# Tuning a nanobody against a DUF86 protein

The target was a bacterial DUF86 domain-containing protein, possibly just one domain of it.

Target sequence: MVRPEVLQRRLEQLAFYLEVLERLRRYDEATFLADPEHYGSAERFLQLAIEALNDMGGHVVADLQLGRVQWARDIPRLLREKGYLDPHLESIWLQMIGFRNILVHDYLDLDRRVVYRVLQEHLDDLRALAAVFARFLE

Starting nanobody: QVQLVESGGGLVQAGGSLRLSCAASRSVLMLYAIGWYRQAPGKQRELVADISRAGSTNYADSVKGRFTIARDNAKNTAYLQMNSLKPEDTAVYYCNAGINSSTTIELWGQGTQVTVSS

Modelled complex:
Amino acid sequence: MVRPEVLQRRLEQLAFYLEVLERLRRYDEATFLADPEHYGSAERFLQLAIEALNDMGGHVVADLQLGRVQWARDIPRLLREKGYLDPHLESIWLQMIGFRNILVHDYLDLDRRVVYRVLQEHLDDLRALAAVFARFLE
Amino acid sequence: QVQLVESGGGLVQAGGSLRLSCAASRSVLMLYAIGWYRQAPGKQRELVADISRAGSTNYADSVKGRFTIARDNAKNTAYLQMNSLKPEDTAVYYCNAGINSSTTIELWGQGTQVTVSS
Repeated sequence: MVRPEVLQRRLEQLAFYLEVLERLRRYDEATFLADPEHYGSAERFLQLAIEALNDMGGHVVADLQLGRVQWARDIPRLLREKGYLDPHLESIWLQMIGFRNILVHDYLDLDRRVVYRVLQEHLDDLRALAAVFARFLE
Repeated sequence: QVQLVESGGGLVQAGGSLRLSCAASRSVLMLYAIGWYRQAPGKQRELVADISRAGSTNYADSVKGRFTIARDNAKNTAYLQMNSLKPEDTAVYYCNAGINSSTTIELWGQGTQVTVSS
């Protein structure tokens, strides 16, 4: 049985991360890339947002016993296979997992222009993924 | 599921004011851009006002300067303040919430009647 209070807390955390990210969009690219406080904040909060999504998904998969999770990419697949996630949102989530892996494992070689692009173009993708969990709040 | 519930409609004299509220049944409204639409008898539903997650607003020409849209994410509620009402503002007003990713996600309320008498 899904525990709605756990998901609600994670959704509130994610909403805070997105609020910070939304404010960071006000900087043009040159200003963003020039200031570690801008790109460092964006990188950290994007990582935390994606991790919050993965955590919520893992919680749902475990509580509904949808299958074994060995890798983060298993979570979108299991949710899609069991009818909780459409294929478009699965693809978006897999791309975000890949992006998060770059932030964590390739940080020193990270192209911050990609971070800027994600910040400017893909926050609604994170919101659409977060909205998947609203159905479990009952 | 997530439901939007409008309130604050009613009968008002021309020149009067009403404040419509839109509350979400779950604390997720902060994920959505919010809009108000209206539909008068025999007419198509039209956009009245919208507000982005960051607070940027847009208004139909017919209501500019008279209506104000606002959101309070902490209270999980959006508002439409309607001033200087005219009989032509008579309609059912609908709250809409949306996320415009590669797949559009929309929520609609059931509507609240606003009637402006001359």

The site was mostly helical. It centred on the target's Asp124 to Ala134, a stretch of charged residues and small alanines, with Leu137 and Glu138 in the loop beyond and Gln8, Ala15 and His88 contributed by other helices. The nanobody reached it with all three binding loops, CDR1, CDR2 and CDR3. Numbering runs sequentially along each chain rather than following an antibody scheme.

All structures and binding outcomes here were computed, and none was measured. A script chose the swaps, and each mutant was built on and compared with the template, the best design up to that point.

## 1. N100G and S101T

Both swaps fell in CDR3, where Asn100 grazed the target's Asp124 and Ser101 rested against Asp124 and Asp125. The mutant scored far below the starting design and had no reliable binding pose. Glycine loosens a backbone and threonine adds a branch, so either might have disturbed the loop.

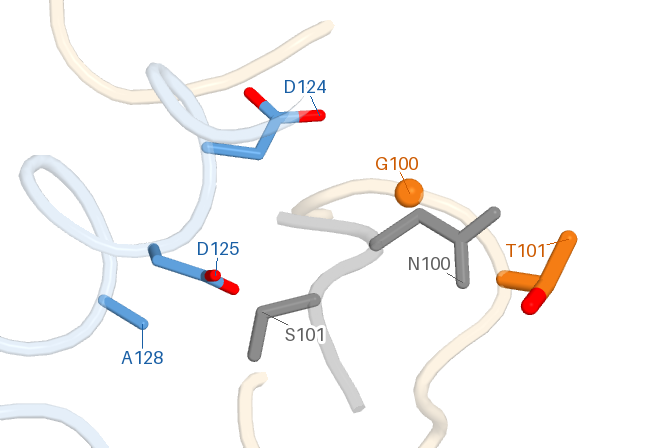
N100G and S101T overlaid on the template's pose, with old side chains gray, new ones orange and the target's Asp124, Asp125 and Ala128 blue. Throughout, dashed lines are the polar contacts of just the one model drawn; a bond that most other predictions lack is treated as absent in the text.

## 2. R53H

In CDR2, Arg53 formed a salt bridge with the target's Asp124 while lying against the like-charged Arg127. The histidine mutant was predicted to bind far more tightly and became the template. His53 gave up the salt bridge, kept the packing against Arg127 and gained a hydrogen bond to it. Histidine is mostly uncharged at neutral pH, so relief from repulsion probably outweighed the lost ion pair.

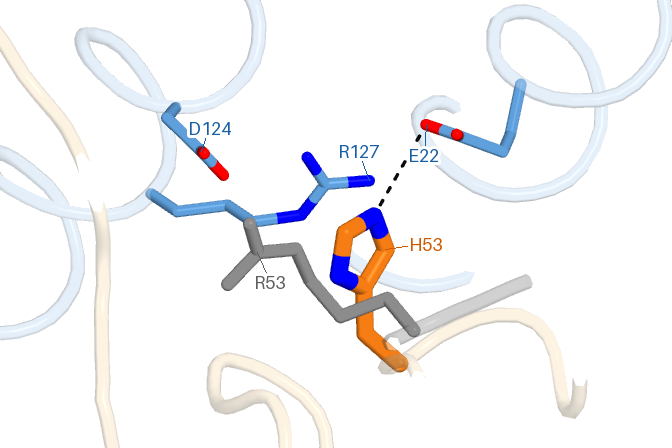
R53H beside the target's Glu22, Asp124 and Arg127.

## 3. V28N and S101Q

Val28 in CDR1 sat against the target's Ala134, and Ser101 against Asp124 and Asp125. Together, the swaps scored far below the template, leaving no dependable model of the complex. Polar asparagine may suit an alanine patch poorly, or glutamine may be too long for serine's place.

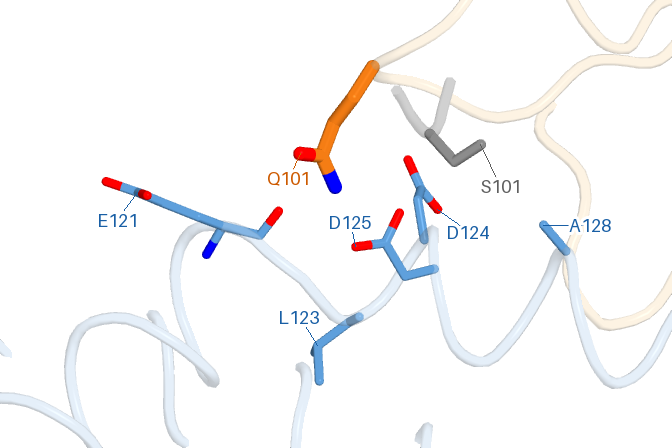
S101Q overlaid on the template's pose, near the target's Asp124, Asp125 and Ala128.

## 4. H53Q and I99R

His53 hydrogen-bonded to the target's Arg127, while Ile99 in CDR3 lay across Asp124, Arg127 and Ala128. Much weaker binding was predicted, and the mutant could not be placed with confidence. Arginine at 99 could bring repulsion back beside Arg127, although losing the histidine ring may also have mattered.

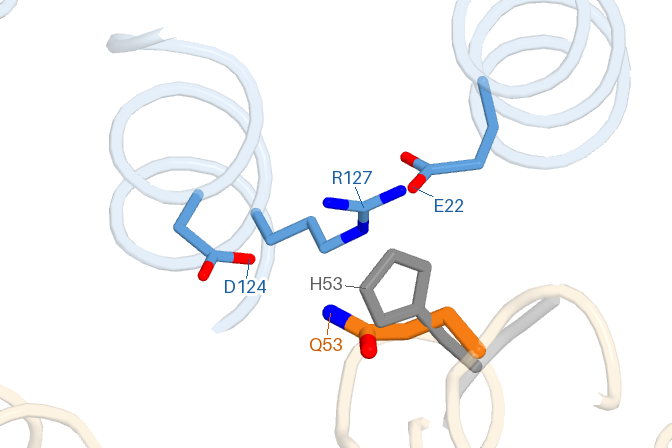
H53Q overlaid on the template's pose, with the target's Glu22, Asp124 and Arg127.

## 5. V28Y and H53Y

Tyrosine replaced both Val28, which touched the target's Ala134, and His53, the partner of Arg127. This mutant scored far below the template, with its pose unresolved. The larger side chain may have lacked room at either position.

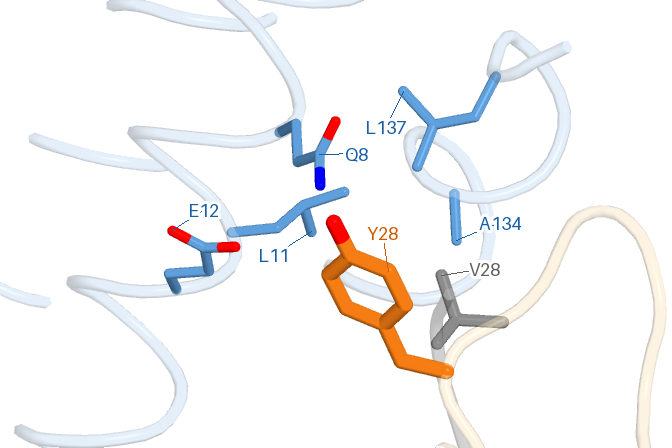
V28Y among the target's Gln8, Leu11, Glu12, Ala134 and Leu137.

## 6. S102D

Ser102 in CDR3 made a hydrogen bond to the target's His88. With aspartate there, the nanobody was predicted to bind far more weakly, and no trustworthy pose emerged. Aspartate can pair with histidine, but it is larger than serine and cannot donate a hydrogen bond. Its charge may also have been unwelcome near the target's Asp125.

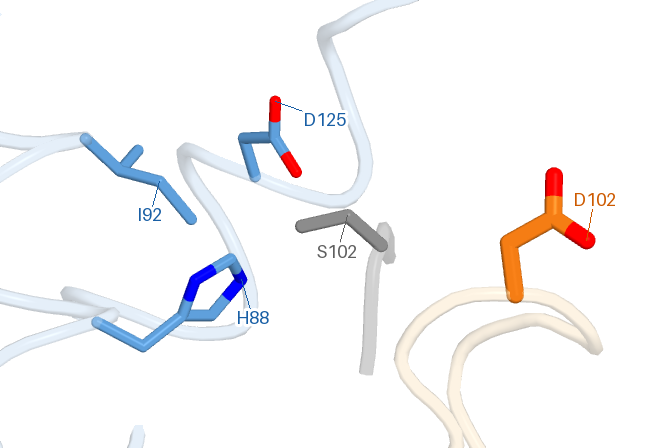
S102D overlaid on the template's pose, near the target's His88, Ile92 and Asp125.

## 7. R26K and S27E

In this template's CDR1, Arg26 leaned on the target's Leu137, and the backbone of Ser27 hydrogen-bonded to Gln8. The mutant scored clearly above the template and replaced it, carrying both swaps forward alongside His53.

Lys26 still touched Leu137 and added hydrogen bonds to the backbone of Ala134 and Leu137. Glu27 kept the backbone bond to Gln8 but put a negative charge near the target's Glu12. Lysine's amino group suits the exposed carbonyls at a helix end, a plausible source of the gain, but neither swap was tested alone.

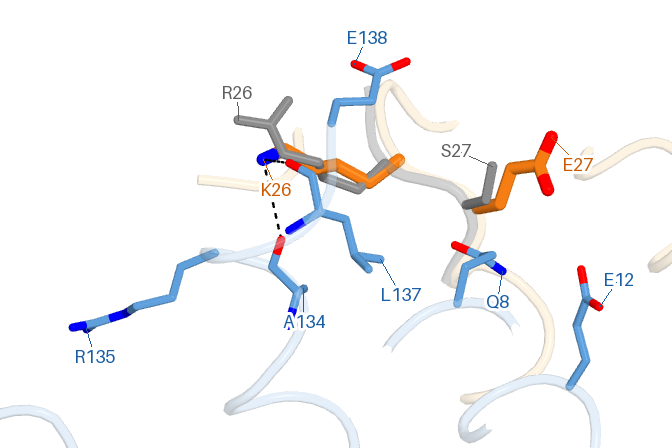
R26K and S27E with the target's Gln8, Glu12, Ala134, Leu137 and Glu138.

## 8. H53R

His53, now nestled against the target's Glu22 and Arg127, was changed back to arginine. The reversal was predicted to bind far more weakly and gave no convincing pose. Despite the acidic residues nearby, a positive charge beside Arg127 again looked costly.

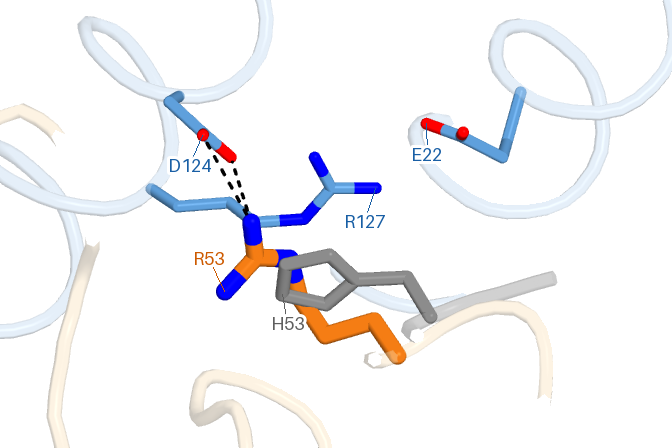
H53R near the target's Glu22, Asp124 and Arg127.

## 9. I99V

Valine shortened Ile99 by one carbon where it covered the target's Asp124, Arg127 and Ala128. The mutant scored far below the template. Val99 still touched the same residues, so the contacts alone did not explain the drop. Isoleucine may simply have filled the space more snugly.

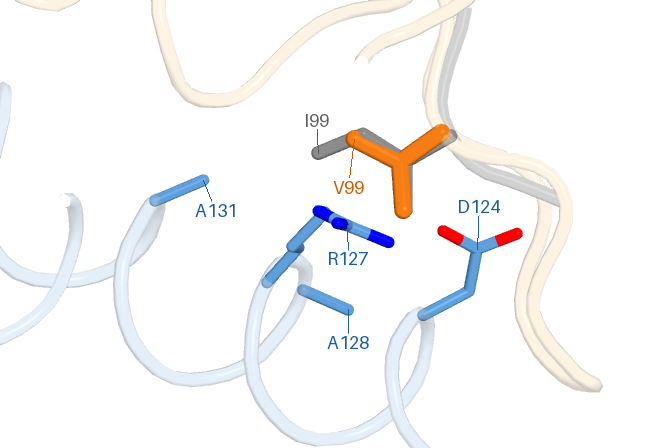
I99V against the target's Asp124, Arg127, Ala128 and Ala131.

## 10. Y32F and S101A

Each swap removed a hydroxyl. Tyr32 in CDR1 only brushed the target's Ala131, whereas Ser101 now hydrogen-bonded to Asp125. Predicted binding was far weaker. The nanobody shifted position, and neither Phe32 nor Ala101 kept a lasting contact with the target. Losing the bond to Asp125 was a likely cause, though tyrosine's hydroxyl could also have supported the loops.

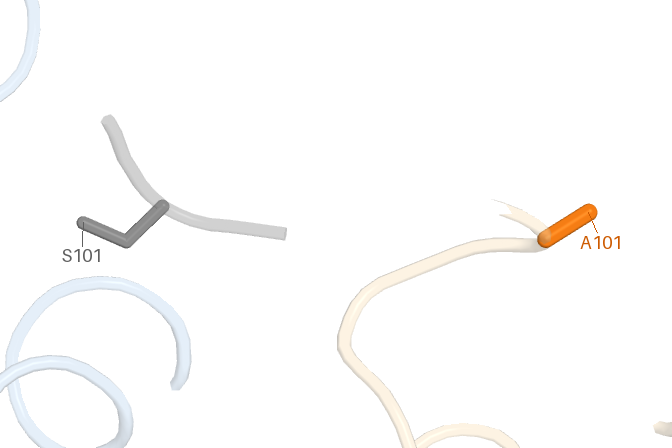
S101A with the old binder overlaid on the new pose, and no target residue close enough to draw.

## 11. K26R and T103V

Lys26 hydrogen-bonded to the target's backbone at Ala134 and Leu137, and Thr103 in CDR3 lightly touched His88. The pair scored far below the template. Arg26 kept its bond and packing with Leu137 but lost the bond to Ala134, while Val103 settled against the target's His88 and Leu89. The extra packing evidently did not make up for what was lost, perhaps lysine's fit or threonine's hydroxyl.

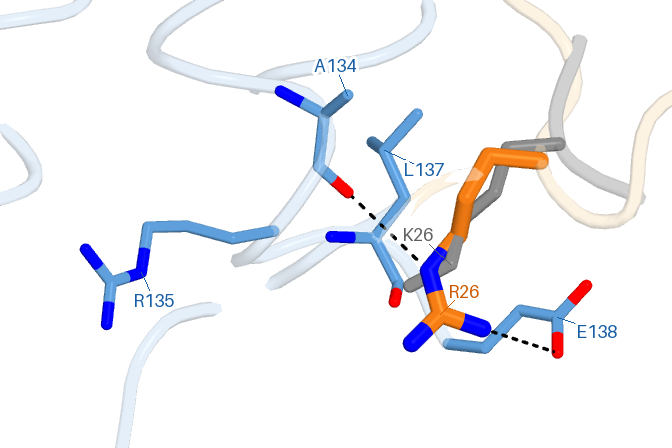
K26R beside the target's Ala134, Arg135, Leu137 and Glu138.

## 12. S102R

Ser102 both touched and hydrogen-bonded to the target's His88. The arginine mutant was predicted to bind much more weakly, with no settled pose. Since both charges had now fared badly here, the position probably needed serine's small size or its hydroxyl.

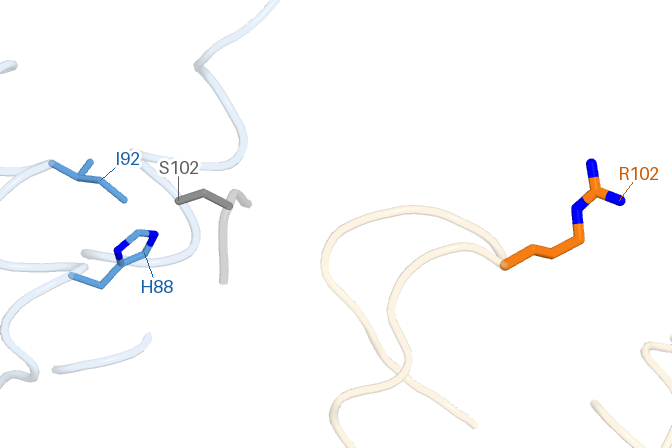
S102R overlaid on the template's pose, near the target's His88 and Ile92.

## 13. N100D

Aspartate replaced Asn100, which made only glancing contact with the target's Asp124. Though almost identical in shape, the mutant scored far below the template and lacked a credible pose. Repulsion from Asp124 was a reasonable explanation, but asparagine's amide might also have helped hold CDR3 in shape.

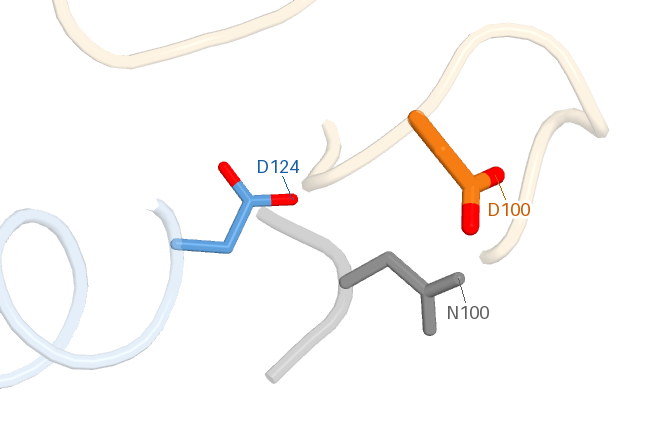
N100D overlaid on the template's pose, beside the target's Asp124.

## 14. K26N

Lys26, which lay on the target's Leu137 and bonded to the backbone there and at Ala134, became asparagine. Binding was predicted to be far weaker, and the pose was uncertain. Asparagine can donate hydrogen bonds, but it is short and uncharged, and probably could not reach the same carbonyls.

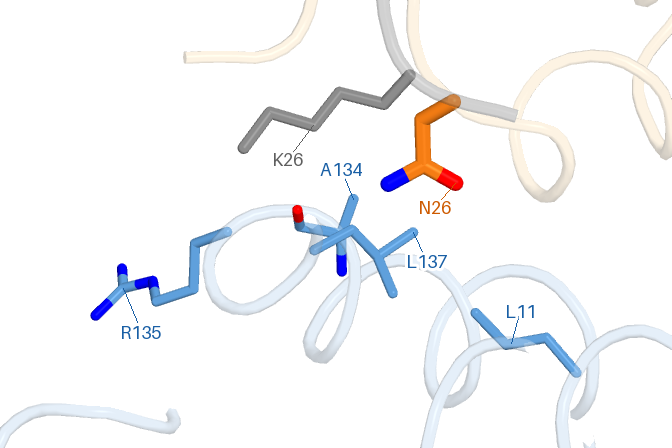
K26N overlaid on the template's pose, with the target's Leu11, Ala134, Arg135 and Leu137.

## 15. N100Y and S101I

Larger, more hydrophobic residues replaced Asn100, at the edge of the target's Asp124, and Ser101, the hydrogen-bond partner of Asp125. The result scored far below the template and could not be positioned reliably. Isoleucine has no hydroxyl to offer Asp125, and either swap may have crowded this acidic patch.

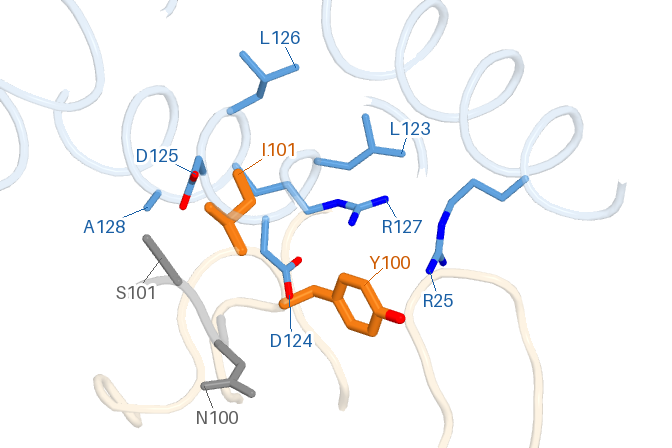
N100Y and S101I overlaid on the template's pose, near the target's Asp124, Asp125, Arg127 and Ala128.

## 16. H53D and T103H

His53 sat against the target's Glu22 and Arg127, while Thr103 skimmed His88. This mutant was predicted to bind far more weakly and yielded no firm pose. Aspartate might attract Arg127, but it would also face the acidic Glu22 and Asp124. The bulkier His103 could equally have been responsible.

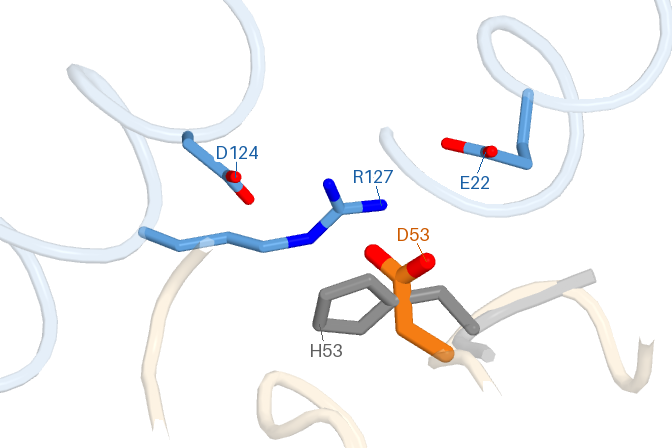
H53D overlaid on the template's pose, among the target's Glu22, Asp124 and Arg127.

## 17. E27N and I99A

Glu27 bonded through its backbone to the target's Gln8 and lay near Glu12, while Ile99 covered Asp124, Arg127 and Ala128. The mutant scored far below the template, without a dependable pose. Given the result with valine, trimming Ile99 further was the likelier cause, and any benefit from removing Glu27's charge stayed hidden.

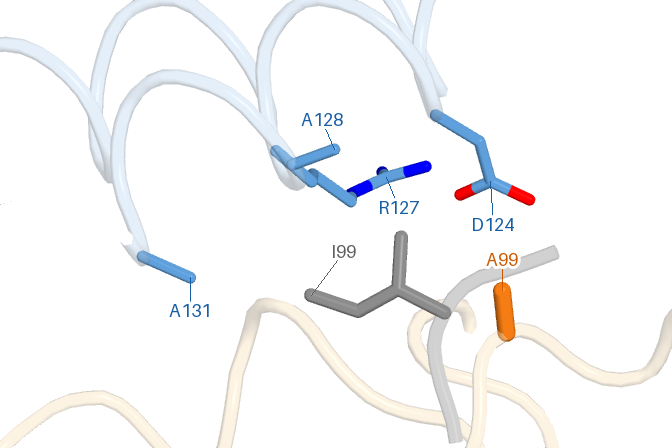
I99A overlaid on the template's pose, with the target's Asp124, Arg127, Ala128 and Ala131.

## What this target wants

The best design was mutant 7, carrying R26K, S27E and R53H. It was predicted to bind far more tightly than the starting nanobody, with a confidently modelled interface.

Final nanobody: QVQLVESGGGLVQAGGSLRLSCAASKEVLMLYAIGWYRQAPGKQRELVADISHAGSTNYADSVKGRFTIARDNAKNTAYLQMNSLKPEDTAVYYCNAGINSSTTIELWGQGTQVTVSS

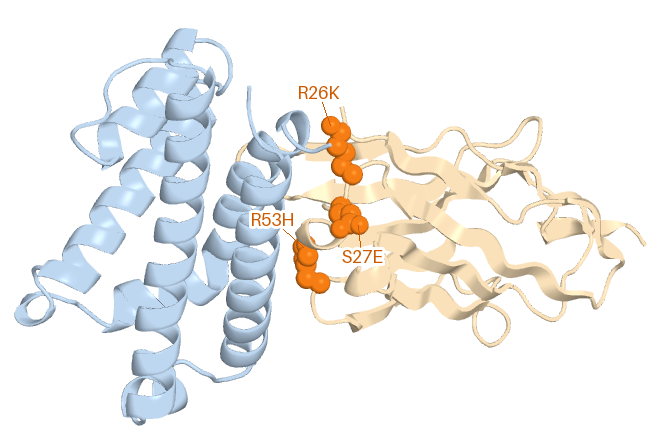
The final complex, with the target pale blue, the nanobody pale orange and side chains changed from the start as orange spheres.

In CDR1, the predictions favored long, positive Lys26 reaching the target's backbone at Ala134 and Leu137. It was accompanied by Glu27, whose side chain's value remained unknown. Hydrophobic residues covered the target's alanines: Val28 on Ala134, Met30 on Leu11 and Ala15, and Leu31 on Ala130, Ala131 and part of Arg127. None of these was swapped alone.

In CDR2, the predictions favored a compact, largely neutral histidine at 53, against the target's Glu22 and Arg127, with neighboring Ala54 also touching Glu22.

In CDR3, they favored a full-sized Ile99 over the target's Asp124, Arg127 and Ala128, with Ile105 also on Ala128. Between them lay small polar residues: Asn100 beside Asp124, Ser101 bonding to Asp125 and Ser102 bonding to His88. The case for Ser101 rested only on paired swaps.

The clearest things to avoid, by these predictions, were arginine at 53, a shorter side chain at 26 or 99, a negative charge at 100, and a larger, charged residue at 102.